# Side-chain substitutions in a minibinder for a putative quinol monooxygenase

The target is a putative quinol monooxygenase from Rhodobacterales.

Target sequence: MTEFCISAGIEATGVLPLAETEALLAGLVRATATEPGCIAFEIRQSLEDPRKFTLWERWTSEAALKAHYDYPHTRHVLETGATRVVYIEKLGAIGQAVPAPAQE

Starting binder: SNDTDRDIARHLTNATLAQVERAIRETTDPDKLRQLRALRAKVRAGLEAGDYGPYNELRDELVRILQQ

Predicted structure:
């Protein structure tokens, strides 16, 4: 079974004070961790620009990721307008070994 | 997959609609209100047509209107 992984970047919009946006995102992390298909859901705040956040997500399947967007805790965060999506990157695993020609 | 990209974009567009509708309820400036109603119509048209590609542009427009 192949995990479905996401790397995403978001930014605080200023619609809420930054501290309230941080609390909203912390709540999202806790609620998302309860989803059956969630293997990992982490949000990290940029040390250089505290309005920027990076998400790392591991899902049991693509369907689990899609279901995540239908949960009330996810919809609520999106509807506040407190964050904007900068990028969403769907990720596959690297390292399925294939013998490489010798070089070096 | 493209199906997942579209589904995510649909959810983001619906969230923008909710944000615009809230802004309309909370805004008293006539020029901002006119712009917000035009934006709501644009977002609704995209949702009706299944065109979710401009979700970032729609949300950026909302932020611009509110920050005037």
């Amino acid at each position: 079974m192949t995990e479905f992984c996401i790397s995403a970047g978001i930014e605080a919009t200023g619609v809420l004070p930054l501290a309230e946006t941080e609390a909203l995102l912390a709540g999202l992390v806790r609620a998302t961790a309860t989803e059956p298909g969630c293997i990992a859901f982490e949000i990290r705040q940029s040390l250089e620009d505290p309005r920027k956040f990076t998400l790392w997500e591991r899902w049991t399947s693509e369907a689990a990721l899609k279901a995540h967007y239908d949960y009330p805790h996810t919809r609520h965060v999106l509807e506040t307008g407190a964050t904007r999506v900068v990028y969403i990157e769907k990720l596959g695993a690297i390292g399925q070994a294939v013998p490489a020609p010798a070089q070096e | 997959s493209n199906d997942t990209d579209r589904d995510i974009a649909r959810h983001l567009t619906n969230a923008t609609l909710a944000q615009v509708e809230r802004a309309i309820r909370e805004t008293t400036d006539p020029d901002k209100l006119r712009q917000l109603r035009a934006l709501r119509a644009k977002v609704r048209a995209g949702l009706e047509a299944g065109d979710y590609g401009p979700y970032n542009e729609l949300r950026d427009e909302l932020v611009r209107i509110l920050q005037q």

All structures and binding outcomes here are computed predictions, not experimental measurements.

## Step 1: Ala15Lys

Ala15, on the binder's first helix, packs against target Leu78 and Glu79. Lysine here is predicted to be severely damaging. No reliable binding pose emerges, probably because the long side chain lacks room, even beside a complementary charge. The starting design remains the baseline.

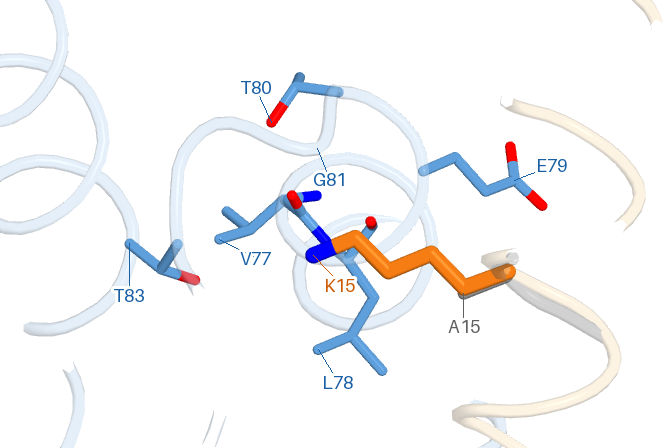
Ala15Lys overlaid on the earlier pose near target Leu78 and Glu79, with the old side chain gray, the new one orange and target residues blue. Dashes in these pictures mark polar contacts in a single prediction; a bond that most other predictions lack is treated as absent in the text.

## Step 2: His11Met

One turn earlier, binder His11 rests on target Tyr69 and Asp70. The substitution is predicted to be highly damaging and is dropped. Methionine keeps Tyr69 but loses Asp70, and binder Ala15 no longer touches target Glu79. A flexible chain may be a poor stand-in for histidine's compact, polar ring.

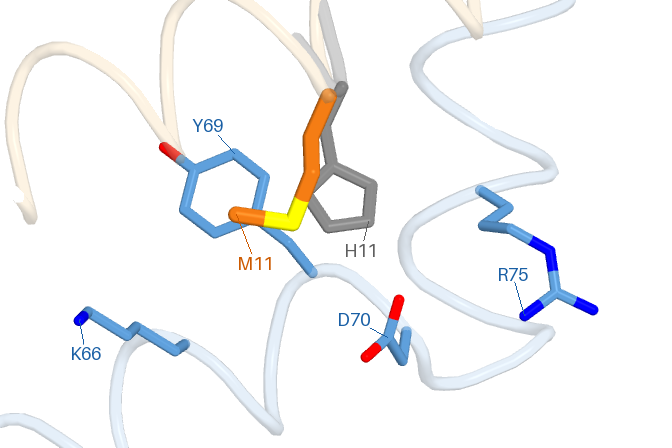
His11Met with target Lys66, Tyr69, Asp70 and Arg75.

## Step 3: Ala15Gly+Arg22Tyr+Asn56His+Asp60Met

Besides Ala15, this changes binder Arg22, which hydrogen-bonds to the backbone of target Glu79 and Thr80. On the third helix, Asn56 grazes target Val85 and Asp60 forms a salt bridge with target Arg84.

The set is predicted to be very damaging, so the baseline stands. The model finds no dependable pose. Lost polar contacts and glycine's tendency to loosen helices are plausible causes that cannot be separated here.

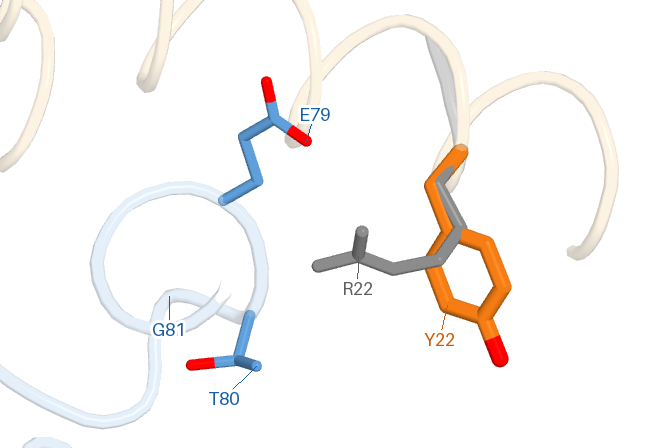
Arg22Tyr overlaid on the earlier pose near target Glu79, Thr80 and Gly81.

## Step 4: Ala15Met

Methionine replaces the binder's small methyl group against target Leu78 and Glu79. It is predicted to be severely damaging and is discarded. The pose is again uncertain. Since an uncharged chain fares as poorly as lysine, size is the likelier problem.

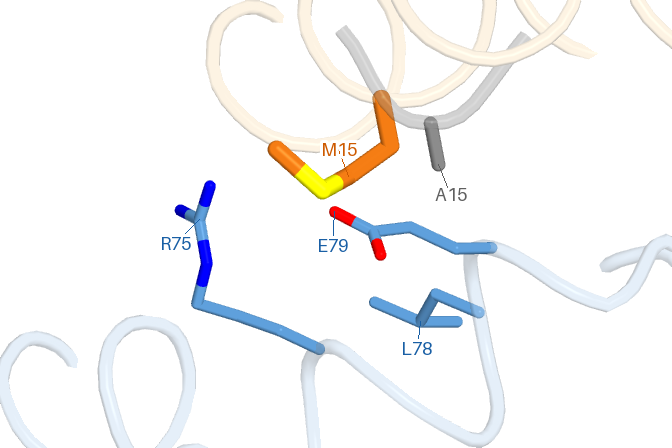
Ala15Met with target Arg75, Leu78 and Glu79.

## Step 5: His11Lys

Lysine takes the place of the binder ring lying on target Tyr69 and Asp70. The change is predicted to be strongly damaging and is not kept. Lys11 still packs on Tyr69, forms a salt bridge with Asp70 and hydrogen-bonds to the target's Lys66 backbone. However, binder Asp3 loses its salt bridge to Lys66, and binder Gln19 its bond to the target's Leu78 backbone. Fitting the longer chain may disturb the helix's seating.

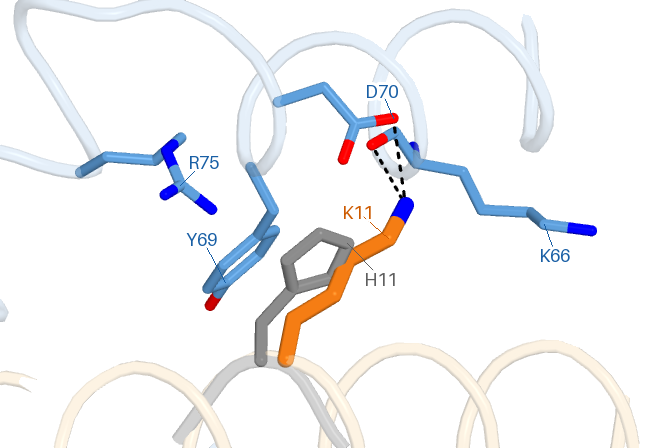
His11Lys with target Lys66, Tyr69, Asp70 and Arg75.

## Step 6: Val63Thr

Val63, on the binder's third helix, has no lasting contact with the target. Threonine is predicted to be highly advantageous, and this variant becomes the baseline. Thr63 makes no steady contact either, although binder Arg59 gains a hydrogen bond to target Thr13 and binder Thr4 leaves target Lys66. These shifts do not explain so large a gain; the similarly sized, more polar side chain may act indirectly.

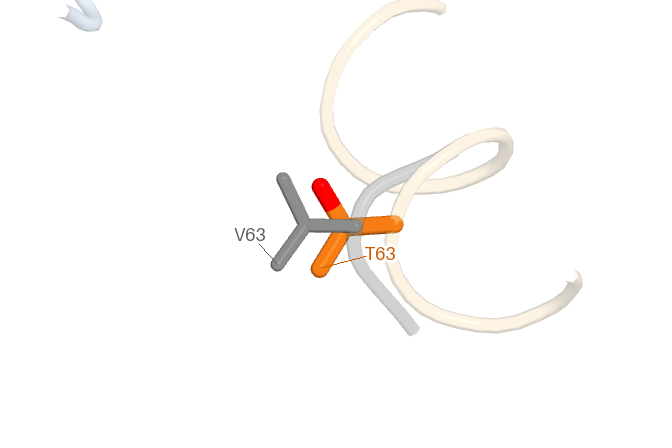
Val63Thr, with no target residue near enough to be drawn.

## Step 7: His11Arg

In the new baseline, binder His11 packs on target Tyr69 and hydrogen-bonds to Asp70. Arginine is predicted to be very damaging and is set aside. It retains Tyr69 and forms a salt bridge with Asp70, but binder Asp7 and Ala15 lose their packing on target Lys66 and Glu79, respectively. As with methionine and lysine, histidine's shape seems hard to replace.

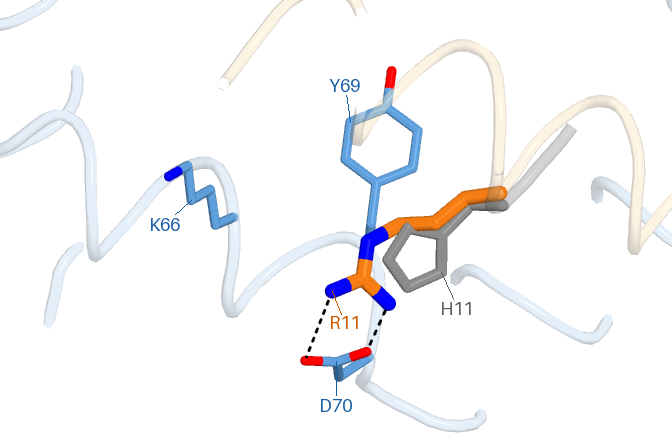
His11Arg with target Lys66, Tyr69 and Asp70.

## Step 8: Ala18Val+Leu47Ile+Leu66Ile+Gln67Leu

Binder Ala18 packs on target Glu79, while Leu47 on the second helix and Leu66 and Gln67 on the third make no consistent target contact. Together, the substitutions are predicted to be advantageous, and all enter the baseline.

Val18 keeps Glu79, and the isoleucines remain off the interface. Leu67 and Thr63 now pack on target loop residues Gly14 and Val15, respectively. Binder Arg59 gains hydrogen bonds to the backbone of target Leu78 and Thr83, while binder Gln19 gives up Leu78, Glu79 and Gly81. Nonpolar cover over the loop may help, but no single substitution can be credited.

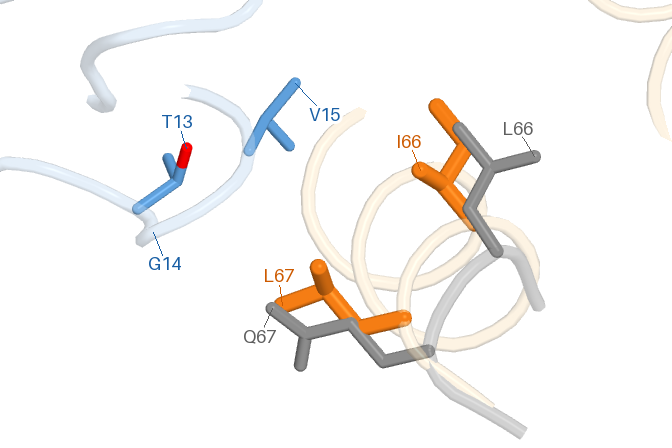
Gln67Leu and Leu66Ile near target Thr13, Gly14 and Val15, with the old binder overlaid on the new pose.

## Step 9: Ser1Arg+Thr4Ile+Arg22Gln+Leu67Tyr

Binder Ser1 hydrogen-bonds to target Glu62 and Lys90, Thr4 to Glu62, and Arg22 to the Glu79 backbone. Binder Leu67 sits on target Gly14. This combination is predicted to be strongly damaging, leaving the baseline unchanged.

Ile4 packs broadly, on target Phe4, Glu62, Leu65, Lys66 and Lys90, but Arg1 and Tyr67 only brush the target and Gln22 has no steady contact. The extra packing apparently cannot offset lost hydrogen bonds at both ends of the first helix.

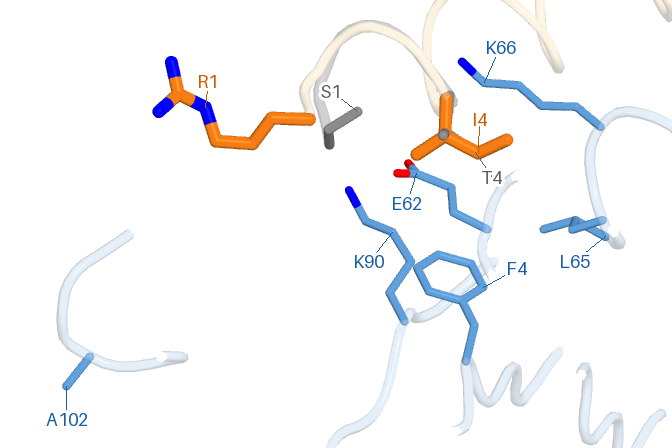
Thr4Ile and Ser1Arg with target Phe4, Glu62, Leu65, Lys66 and Lys90.

## Step 10: Val18His+Gln19Asn+Asn56Val+Leu67Trp

Binder Val18, Gln19 and Leu67 pack on target Glu79, Thr80 and Gly14, respectively, and Asn56 now hydrogen-bonds to the target's Val85 backbone. The group is predicted to be highly damaging and is not adopted.

His18 keeps Glu79, Asn19 bonds to the backbone of Leu78 and Gly81, and Trp67 bonds to that of target Thr13. Valine cannot make Asn56's side-chain bond, and binder Arg59 loses its bond to Leu78. These losses may outweigh the gains, though the cause is not isolated.

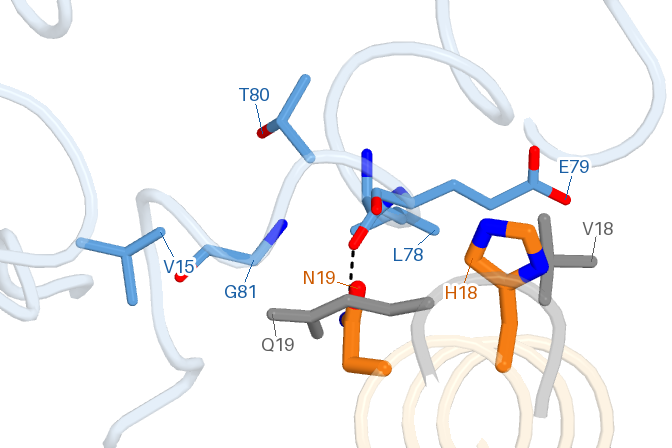
Gln19Asn and Val18His with target Leu78, Glu79, Thr80 and Gly81.

## Step 11: Asp3Met

Binder Asp3 forms a salt bridge with target Lys66. Methionine is predicted to be damaging, so aspartate stays. Met3 scarcely reaches the lysine, which pairs with binder Asp7 instead. That replacement seems not to compensate fully for the missing charge.

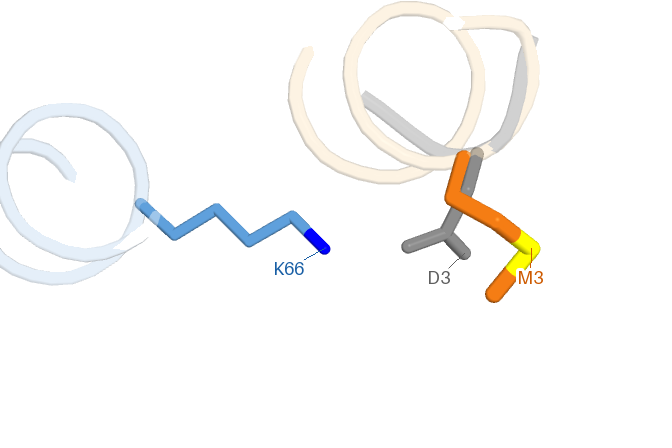
Asp3Met with target Lys66.

## Step 12: His11Gln+Ala15Arg+Arg22Lys+Arg59Lys

Binder His11, Ala15 and Arg22 contact the target from Tyr69 and Asp70 to Leu78 and Glu79. Binder Arg59 bonds to the backbone of target Leu78 and Thr83 and packs on Arg84. Changing them together is predicted to be severely damaging, and the baseline holds. No trustworthy pose results. Crowding at binder position 15 would fit the earlier steps, but the other substitutions may contribute.

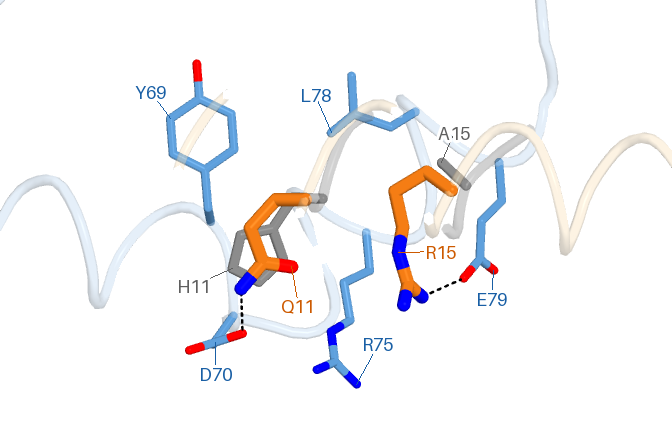
Ala15Arg and His11Gln with target Tyr69, Asp70, Arg75, Leu78 and Glu79.

## Step 13: Leu62Ala

Leu62, on the binder's third helix, has no persistent target contact. Alanine is predicted to be advantageous and joins the baseline. It also stays off the target, but binder Gln19 and Arg59 gain packing on target Gly81, and Leu67 reaches target Val15. Binder Ile8 loses target Ile88. The smaller, helix-favoring residue may let the binder settle differently.

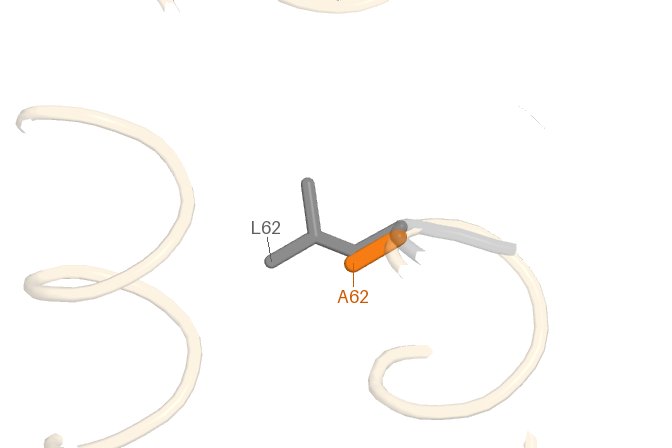
Leu62Ala, with no target residue within drawing range.

## Step 14: Asp7Asn+His11Gln+Gln19Lys+Arg22Tyr

Along the binder's first helix, Asp7 touches target Lys66, His11 meets Tyr69 and Asp70, Gln19 lies on Thr80 and Gly81, and Arg22 bonds to the Glu79 backbone. The set is predicted to be very damaging and is dropped. Without a credible pose the cause is unclear, though losing His11 is a reasonable suspect.

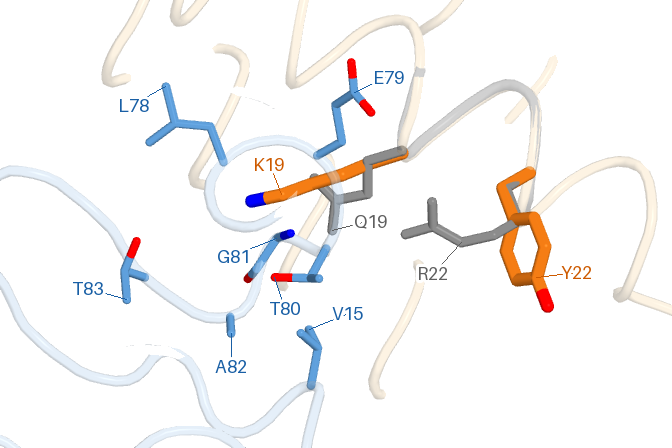
Gln19Lys and Arg22Tyr overlaid on the earlier pose near target Glu79, Thr80 and Gly81.

## Step 15: Asp5Asn

Binder Asp5 forms a salt bridge with target Lys90. Its neutral counterpart is predicted to be tolerated, with no clear gain, so the baseline keeps aspartate. Asn5 hydrogen-bonds to the same lysine, suggesting that a polar partner suffices.

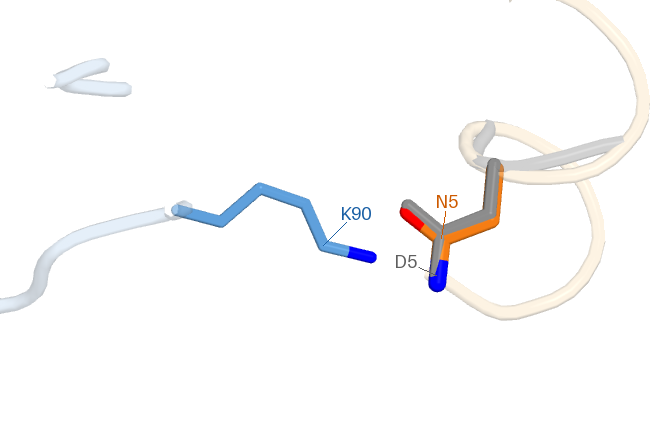
Asp5Asn with target Lys90.

## Step 16: Gln19Glu

Binder Gln19 packs on target Thr80 and Gly81. Glutamate is predicted to be tolerated, making little difference, and is not carried forward. It keeps the same contacts, so shape probably matters more than charge here.

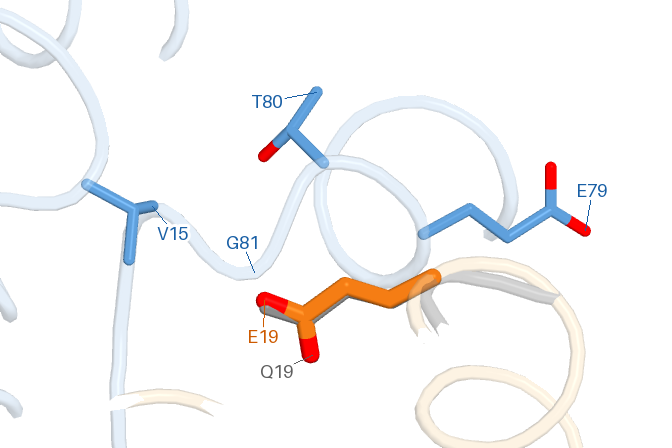
Gln19Glu with target Val15, Glu79, Thr80 and Gly81.

## The resulting design and what the predictions favor

The best design comes from step 13 and carries Ala18Val+Leu47Ile+Leu62Ala+Val63Thr+Leu66Ile+Gln67Leu. It has a confidently modelled interface and is predicted to bind far better than the starting design.

Final binder: SNDTDRDIARHLTNATLVQVERAIRETTDPDKLRQLRALRAKVRAGIEAGDYGPYNELRDEATRIILQ

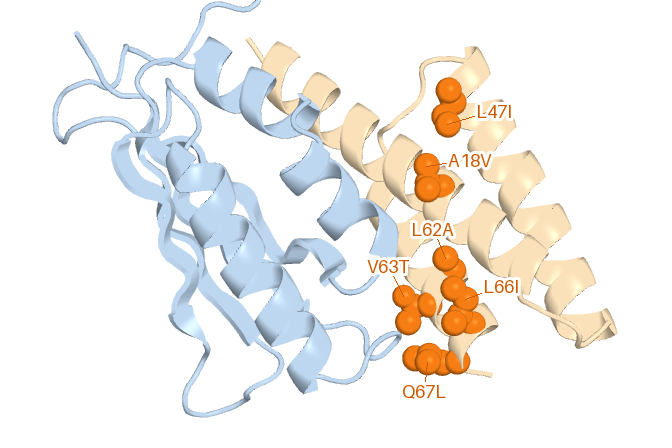
The final complex, with the target pale blue, the binder pale orange and side chains that differ from the start as orange spheres.

On the binder's first helix, the predictions favor histidine at 11 against target Tyr69 and Asp70, alanine at 15 against Leu78 and Glu79, and aspartate at 3 for Lys66. Position 5 accepts aspartate or asparagine, and 19 glutamine or glutamate. Binder Ile8 and Leu12, never varied, supply nonpolar packing on target Leu65, Tyr69, Leu78 and Val85.

Binder Thr4, Arg22, Asn56, Arg59 and Asp60 provide polar contacts, many to the target's backbone. They look worth keeping, although each was changed only in combination. On the third helix, the models favor alanine at 62 and threonine at 63, both of which first helped without steady target contact. Leucine at 67, introduced in a group, covers the target's Gly14–Val15 loop.

The predictions argue against long side chains at binder positions 11 and 15, even when they offer a complementary charge, and against trading the acid at position 3 for a nonpolar residue.